Mutating a minibinder against trafficking protein particle complex subunit 2

The starting design was a helical minibinder of 68 residues, modelled against eukaryotic trafficking protein particle complex subunit 2. All structures and outcomes here came from computation, and none from experiment.

Target sequence: MNSFFVMVGSDDTLLFENQVINNGKAASLASVGLSSGMDKADQKDVLTHFVLFSALDVVDEEMWRTQNMFLRKVDKFEEWEVSAFVTAGNIRFLILHDARNDDGIRTFFTRVYDLYMKMALNPFYKLNSPITSPSFAAKVRALADEHL

Starting design: MGRAEEYARDLRRRIAERPGSAPAIEAFLRELLELPRSGNLRGYFEFAYEFLRFLGSENAEPWYEARR

This is the structural model for those sequences.
Amino acid sequence: MNSFFVMVGSDDTLLFENQVINNGKAASLASVGLSSGMDKADQKDVLTHFVLFSALDVVDEEMWRTQNMFLRKVDKFEEWEVSAFVTAGNIRFLILHDARNDDGIRTFFTRVYDLYMKMALNPFYKLNSPITSPSFAAKVRALADEHL
Amino acid sequence: MGRAEEYARDLRRRIAERPGSAPAIEAFLRELLELPRSGNLRGYFEFAYEFLRFLGSENAEPWYEARR
């Protein structure tokens, strides 16, 4: 499963991003009709951010329509789908993925939320600041390997 | 279809209508690459997308200057 995972703060700050599994097809700005001098890795990153942050509009519209924290398939782009998880504190988790695995994605989000809550209890962590802990990143990677 | 596909279709249409807008669109996409550095993601996206929505109109430059 190819996936890109982000966490977005309640103030729309990008808290965390990681490519969770990378066995992916090349993606390029050609999907939006652009010829660019960027290398292919940068084009993939730009397109990935474009898709995920476009989906943030959909997440914010959908989250008040349900009591479920897990929002399955809130957006679709070519072969990719976006799923989301919205916490009570309005932290939004988004994952761009190319395979159906609703149960695995739900479990992944729930376990990452547990990690987030433990990290956010640290009195030195400022709410809505970027998450730069290598330990957090390693744990998210391990959860992705287990559940996705 | 989905929101990202709608935005992508809008971008392709604007490029075809106004080929000179491609540098502004690329600059917006390069800002998306730089967003993780503590910028407000919604603010960047909304500003750049609003700019792209006006690229094909006679008011695009006045609108852009008013918001700088």

The binder's first three helices lay around a target helix bearing V46, H49, F50, F53 and S54. Binder helix 1 ran from target F77 across F50 to the stretch at V32 to L34. Helix 2 covered target L29, L34, M38, V46 and H49, and helix 3 reached target L14, F53 and a group of aspartates. This design served as the first lead.

Round 1. The binder mutations were R12E/P36L. R12, in helix 1, had rested against target V32 and G33, and P36, in helix 2, against target L14 and H49. Relative to the current lead, the predicted outcome was a loss. No reliable pose emerged. The charge reversal or the bulkier leucine could each have disturbed the fit, and the pairing left their shares unknown.

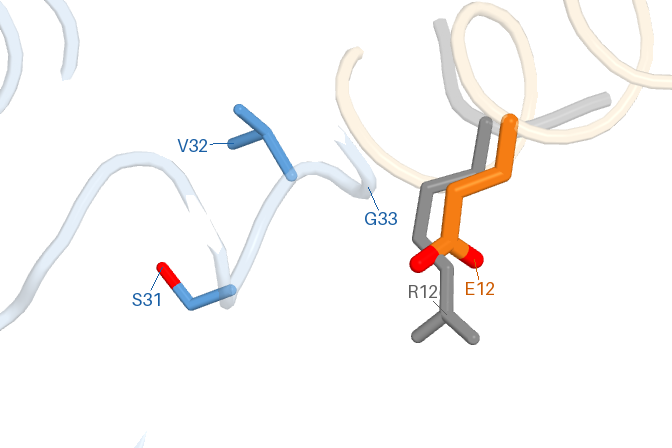
R12E beside target S31, V32 and G33, with the old side chain gray, the new one orange and target residues blue. Only one of the repeated predictions is pictured each time, with dashes for its possible hydrogen bonds; some don't hold up in repeat predictions, and the text doesn't count them.

Round 2. L29Y/L32E replaced two leucines in binder helix 2. Binder L29 had touched the target's L29, L34 and V46, while L32 had lain against target H49 and F50, with a backbone hydrogen bond to H49. With this pair, predicted binding weakened. The variant could not be placed with confidence. A large phenol and a carboxylate both seemed poor matches for this mostly nonpolar surface, though either alone might have been responsible.

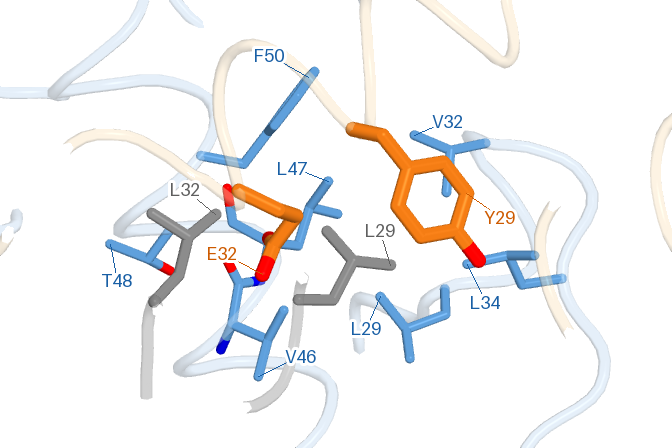
L29Y/L32E laid onto the earlier pose, near target L29, L34, V46 and F50.

Round 3. A8L enlarged an alanine in binder helix 1 that had contacted target F50. In the model, the variant behaved as a binder about equivalent to the current lead. L8 kept F50 and reached target V32 and F77. Binder R3 picked up target S54, but A4 lost F77. The site apparently had room for leucine, with the added packing perhaps offset nearby. The mutation was not kept.

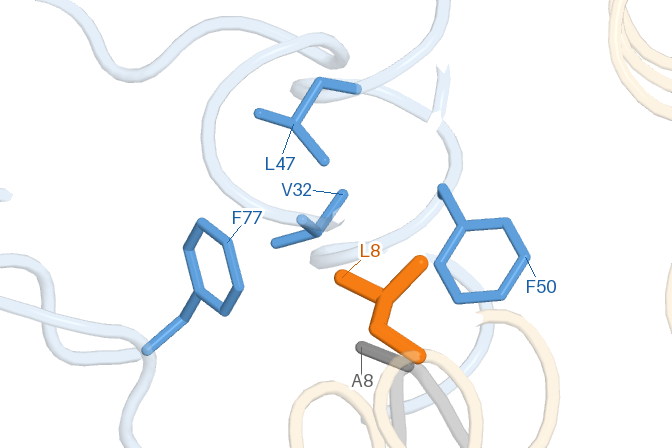
A8L among target V32, L47, F50 and F77.

Round 4. E5Q/I15Y altered both ends of binder helix 1. E5 had leaned on target F77 and hydrogen-bonded to the backbone of E78, and I15 had met target L34. The mutations were predicted to compromise affinity. No dependable pose was found. Glutamine resembles glutamate in shape but lacks its charge, and tyrosine might have crowded target L34; the round did not separate these effects.

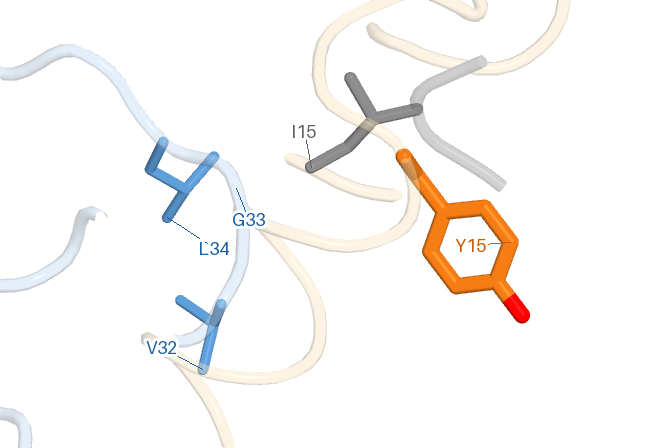
I15Y laid onto the earlier pose, beside target V32, G33 and L34.

Round 5. R12A shortened the binder arginine that had lain along target V32 and G33. The computed result against the current lead was a loss, and the model gave no trustworthy pose. Since this mutation stood alone, it showed that the arginine mattered to the prediction, plausibly because a methyl group could not reach across that stretch of the target.

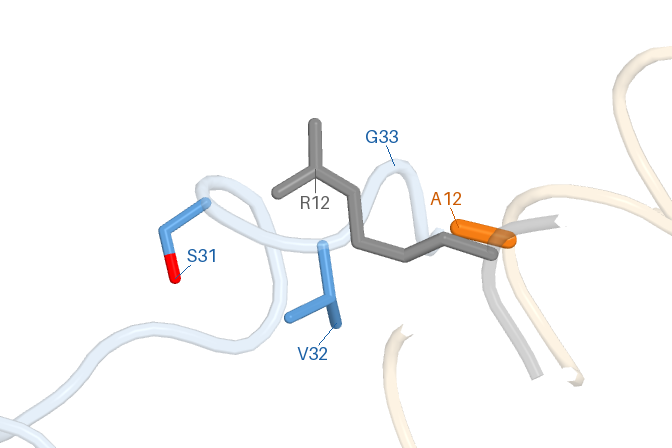
R12A next to target S31, V32 and G33.

Round 6. A8V/R42A changed binder helices 1 and 3. A8 had touched target F50. R42 had contacted target D12 and L56 and formed salt bridges with D12, D57 and D60, despite the like charge of target R92 nearby. Modelled binding weakened with these mutations, and the pose became uncertain. Removing a cation from an acidic patch was a plausible cause. However, β-branched valine suits helices less well than the leucine tolerated in round 3, so A8V could also have contributed.

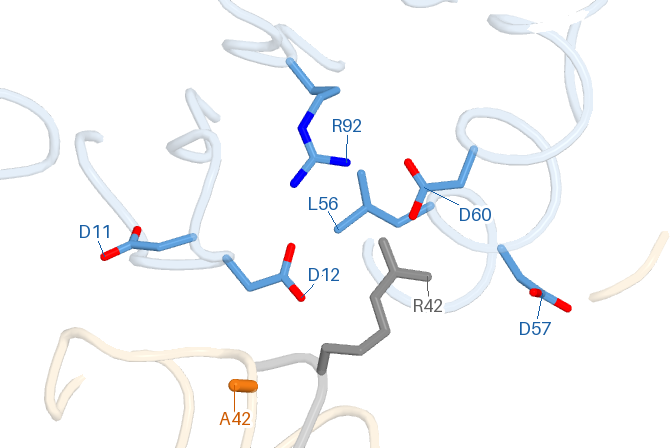
R42A facing target D12, L56, D57, D60 and R92.

Round 7. L32Q put an amide in place of the binder leucine that had sat against target H49 and F50. The variant was predicted to behave as a poorer binder than the current lead, with no convincing pose. Together with round 2, this suggested that a polar group, even an uncharged one, was a poor substitute for leucine beside the target's rings.

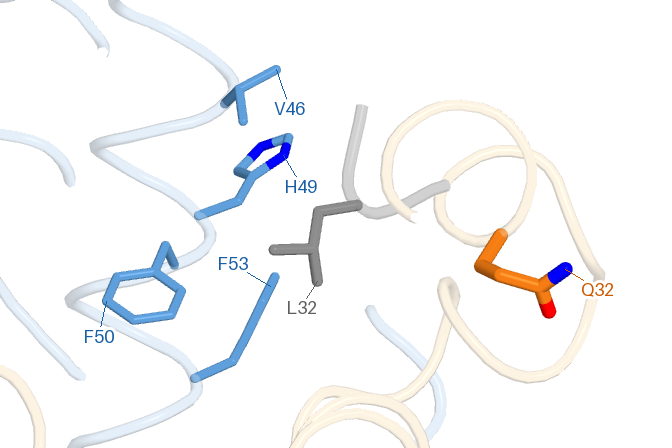
L32Q laid onto the earlier pose, near target V46, H49, F50 and F53.

Round 8. N40D changed the binder loop before helix 3, where N40 had touched target D12 and hydrogen-bonded to the backbone of D11. The mutation boosted predicted affinity. D40 itself made no lasting contact with the target. Binder L41 moved its backbone hydrogen bond from target D12 to L14 and lost F53, and R42 gave up its salt bridge to D12. Meanwhile, binder R37 formed salt bridges with target D42 and D45. The new negative charge may have pushed the loop away from the target's D11 and D12, favoring this arrangement indirectly. N40D became the current lead and was carried into later rounds.

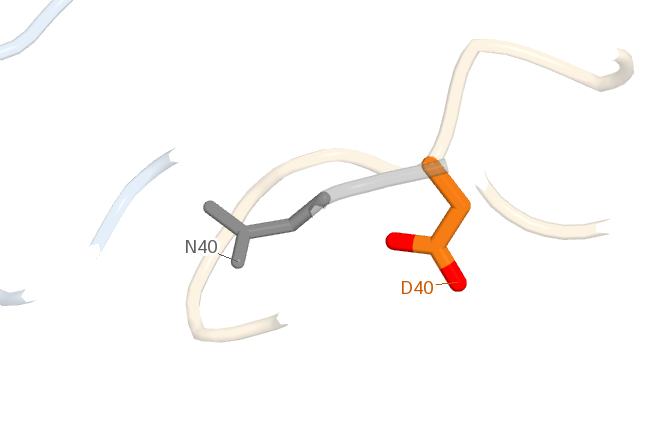
N40D with the old binder laid onto the new pose, and no target residue close enough to be drawn.

Round 9. L32F introduced a ring at binder position 32, where leucine now rested on target F53. Compared with the current lead, the predicted outcome was a large loss. The model did not settle on a pose. Phenylalanine is nonpolar, so hydrophobicity alone was evidently insufficient; this position seemed to need leucine's size and shape as well.

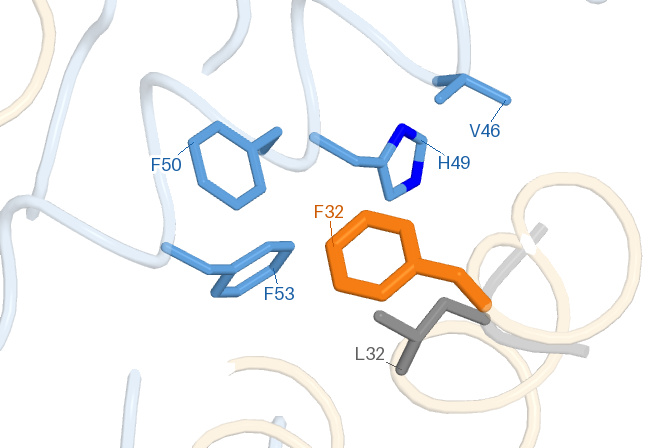
L32F beside target V46, H49, F50 and F53.

Round 10. R12L replaced the binder arginine, which in the current lead touched target G33 and hydrogen-bonded to the backbone of S31. With R12L, predicted binding weakened sharply, and no credible pose remained. Leucine, like the alanine and glutamate tried earlier, lacks arginine's reach and its hydrogen-bond donors. The exposed target backbone probably favored a long side chain with a donor at its tip.

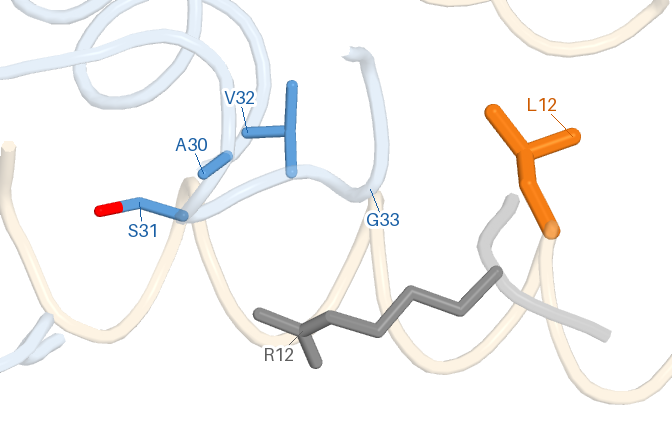
R12L laid onto the earlier pose, along target A30, S31, V32 and G33.

Round 11. Y7L/R37N changed binder helices 1 and 2. Y7 had packed against target F50 and S54 and hydrogen-bonded to D57, and R37 had paired with target D42 and D45. The variant behaved in the model as a severely compromised binder, without a reliable pose. Leucine has no hydroxyl, and asparagine is short and neutral, so each mutation removed a means of engaging target aspartates. This round alone could not say which mattered more.

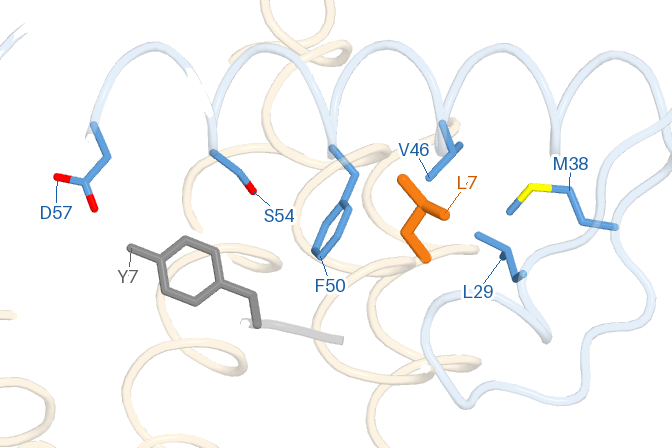
Y7L laid onto the earlier pose, with target F50, S54 and D57 among the residues drawn.

Round 12. R3Y/R37E replaced two binder arginines. R3 had lain against target S54 and V58, with salt bridges to D57 and E61 and a backbone hydrogen bond to D75. R37 had bridged target D42 and D45. The pair cut predicted affinity heavily and left the placement unresolved. Both mutations removed positive charge from acidic surroundings, and E37 probably added repulsion, but neither was tested alone.

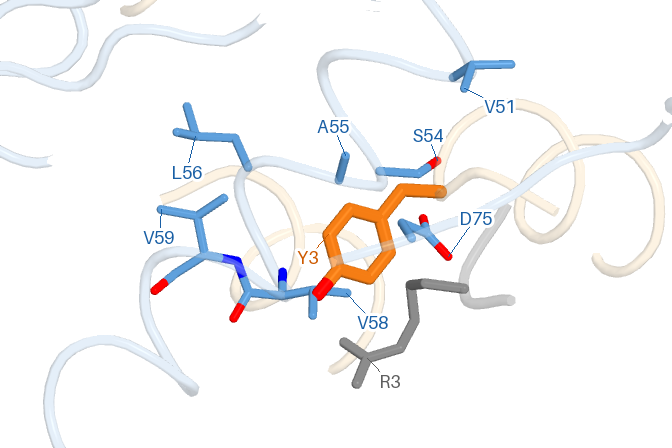
R3Y laid onto the earlier pose, near target V51, S54, V58 and D75.

Round 13. The binder mutations were E5D/G43V. E5 had contacted target F77 and the backbone of E78, whereas G43, in helix 3, had no consistent target contact. The computed outcome against the current lead was a large loss, with no dependable pose. Aspartate may have been too short to keep the glutamate's contacts, or valine may have strained the binder's own fold.

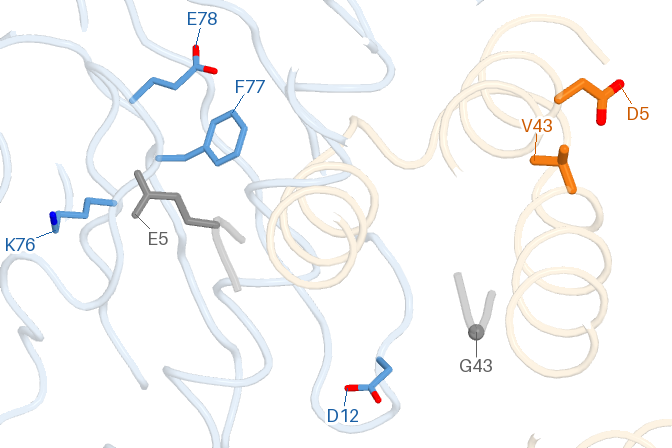
E5D/G43V laid onto the earlier pose, with target D12, K76, F77 and E78.

Round 14. E5I changed only the binder glutamate that lay on target F77 and hydrogen-bonded to the E78 backbone. Predicted binding fell steeply, and the variant could not be confidently positioned. Isoleucine offered nonpolar surface but no side-chain hydrogen bond. Glutamine and aspartate had also appeared only in losing variants, which was consistent with a need for both glutamate's length and its charge, although those cases involved second mutations.

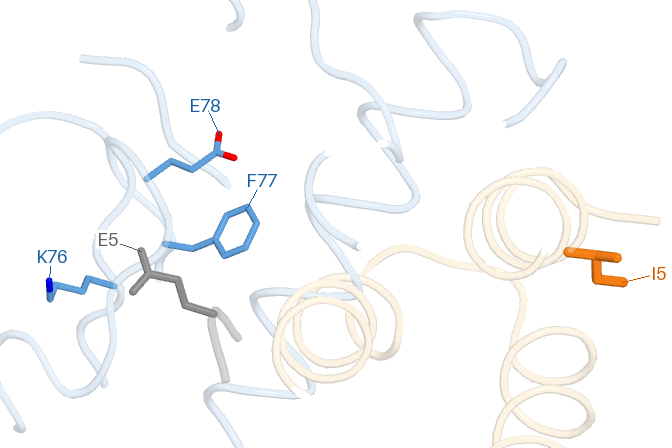
E5I laid onto the earlier pose, beside target K76, F77 and E78.

Round 15. G2E/L33H altered the binder's N-terminal loop and helix 2. G2 had only grazed target D75 and K76, while L33 had sat against target D42 and V46. The variant was modelled as a much weaker binder than the current lead, and no firm pose was obtained. A polar imidazole may have fitted badly against target V46, or the new glutamate may have been repelled by target D75.

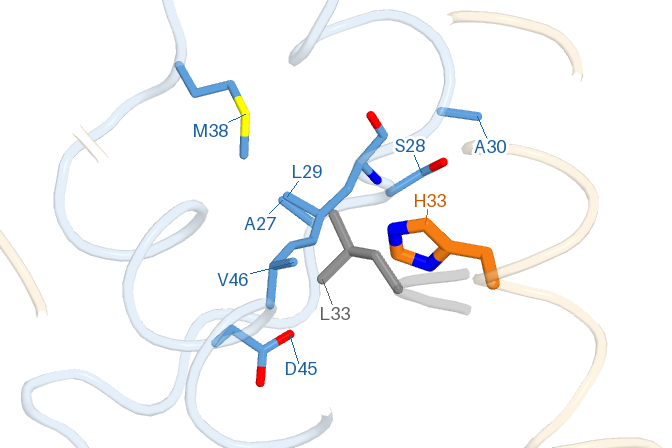
L33H near target L29, M38, D45 and V46.

Round 16. R12L/L32Y revisited the binder arginine that bonded to the backbone of target S31 and the leucine that touched target F53. The mutations were predicted to compromise affinity severely, again leaving no reliable pose. R12L alone had been enough for a large loss in round 10. The round therefore said little about tyrosine at binder position 32, except that it provided no rescue.

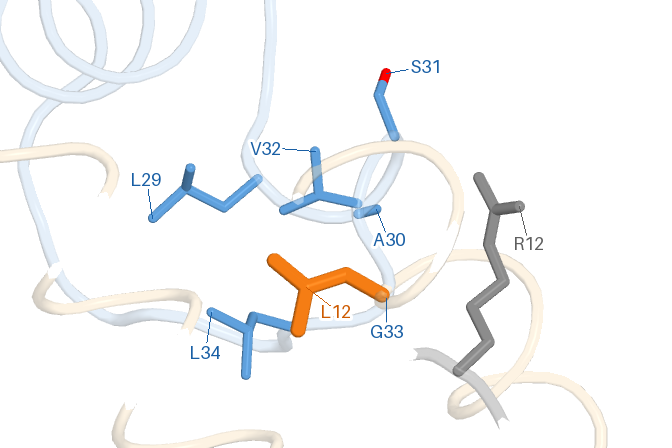
R12L laid onto the earlier pose, along the target stretch from L29 to L34.

Round 17. Y7L/I15V reduced two side chains in binder helix 1. Y7 had contacted target F50, S54 and D57, and I15 had touched target L34. Against the current lead, the predicted outcome was a wash. The pose shifted, with L7 keeping only F50 and V15 merely brushing target G33 and L34. Binder R3 lost target V58 and E61, and A8 lost V32. In exchange, binder E26 hydrogen-bonded to the backbone of target G37, binder L29 met target L29, and binder P36 met target F53. Helix 2 thus seemed to compensate for helix 1. The tolerance of Y7L here cast suspicion on R37N in round 11, without isolating it. Neither mutation was kept.

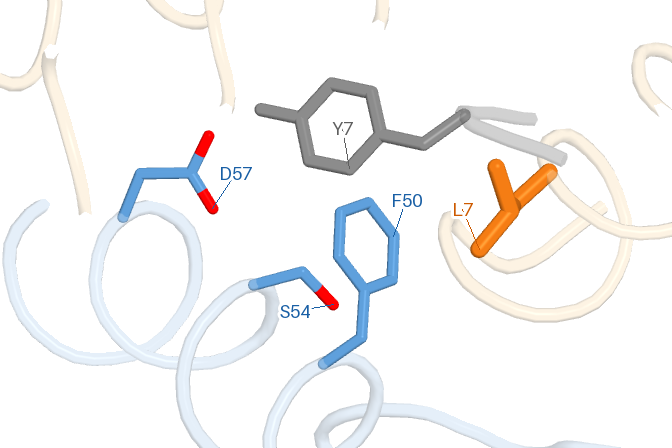
Y7L next to target F50, S54 and D57.

Round 18. P36A/F47R changed binder helices 2 and 3. P36 had made only glancing contact with target L14, E17 and H49, and F47 had no steady contact with the target. With this pair, predicted binding improved greatly. A36 packed against target H49, while R47 also lacked a steady contact. Binder L41 gained packing with target V8 and F53, and Y44 hydrogen-bonded to the backbone of target F50. Binder Y7 lost its bond to target D57, L41 its backbone bond to L14, and F45 its contact with V8. Alanine may have let helix 2 adopt a more regular shape, and arginine may have changed how helix 3 sat within the binder. Neither could be credited alone, and both were kept.

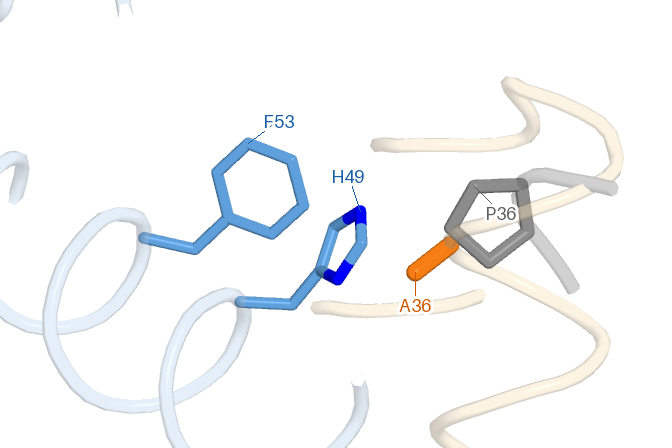
P36A with the old binder laid onto the new pose, beside target H49 and F53.

The best design overall was P36A/N40D/F47R. It was predicted to bind far better than the starting design, and its interface was modelled with confidence.

Final design: MGRAEEYARDLRRRIAERPGSAPAIEAFLRELLELARSGDLRGYFERAYEFLRFLGSENAEPWYEARR

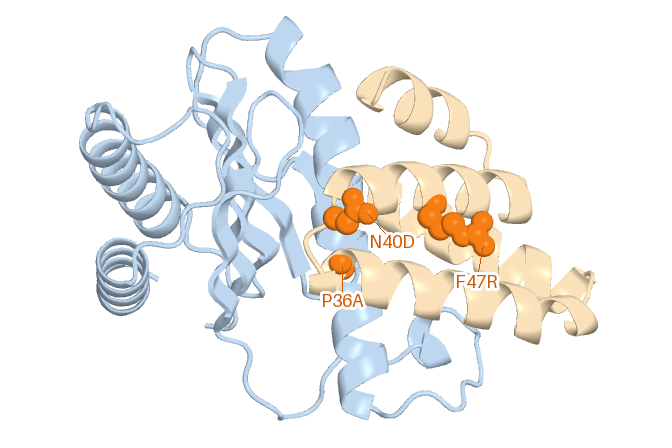
The whole final complex, with the target pale blue, the binder pale orange and side chains that differ from the start shown as orange spheres.

The predictions favored a nonpolar cover over the target's V46, F50 and F53. In the final model, this came from binder L29 and L33 at V46, from Y7, L32, Y44 and W63 at F50, and from L41, Y44 and F45 at F53. Leucine was preferred at binder position 32, where both a polar amide and an aromatic ring fared worse. Binder A4 and A8 lay against target F77, and I15 and I25 against target L34. Positions 7, 8 and 15 accepted some aliphatic replacements without a predicted gain.

Around this core, the predictions favored long, charged side chains. Binder R12 reached the backbone of target S31, and E5 lay on target F77. Arginines met the target's acidic patches, with R3 at E61, R37 at D42 and D45, and R67 at D12 and D60, the patch that R42 had occupied at the start. The favored design also had alanine against target H49, along with D40 and R47, which apparently acted indirectly if R47 contributed at all. The clearest changes to avoid were short or nonpolar replacements for binder R12, isoleucine for E5, and polar or bulkier replacements for L32. On the weaker evidence of paired mutations, the predictions also argued against removing positive charge opposite the target's acidic patches.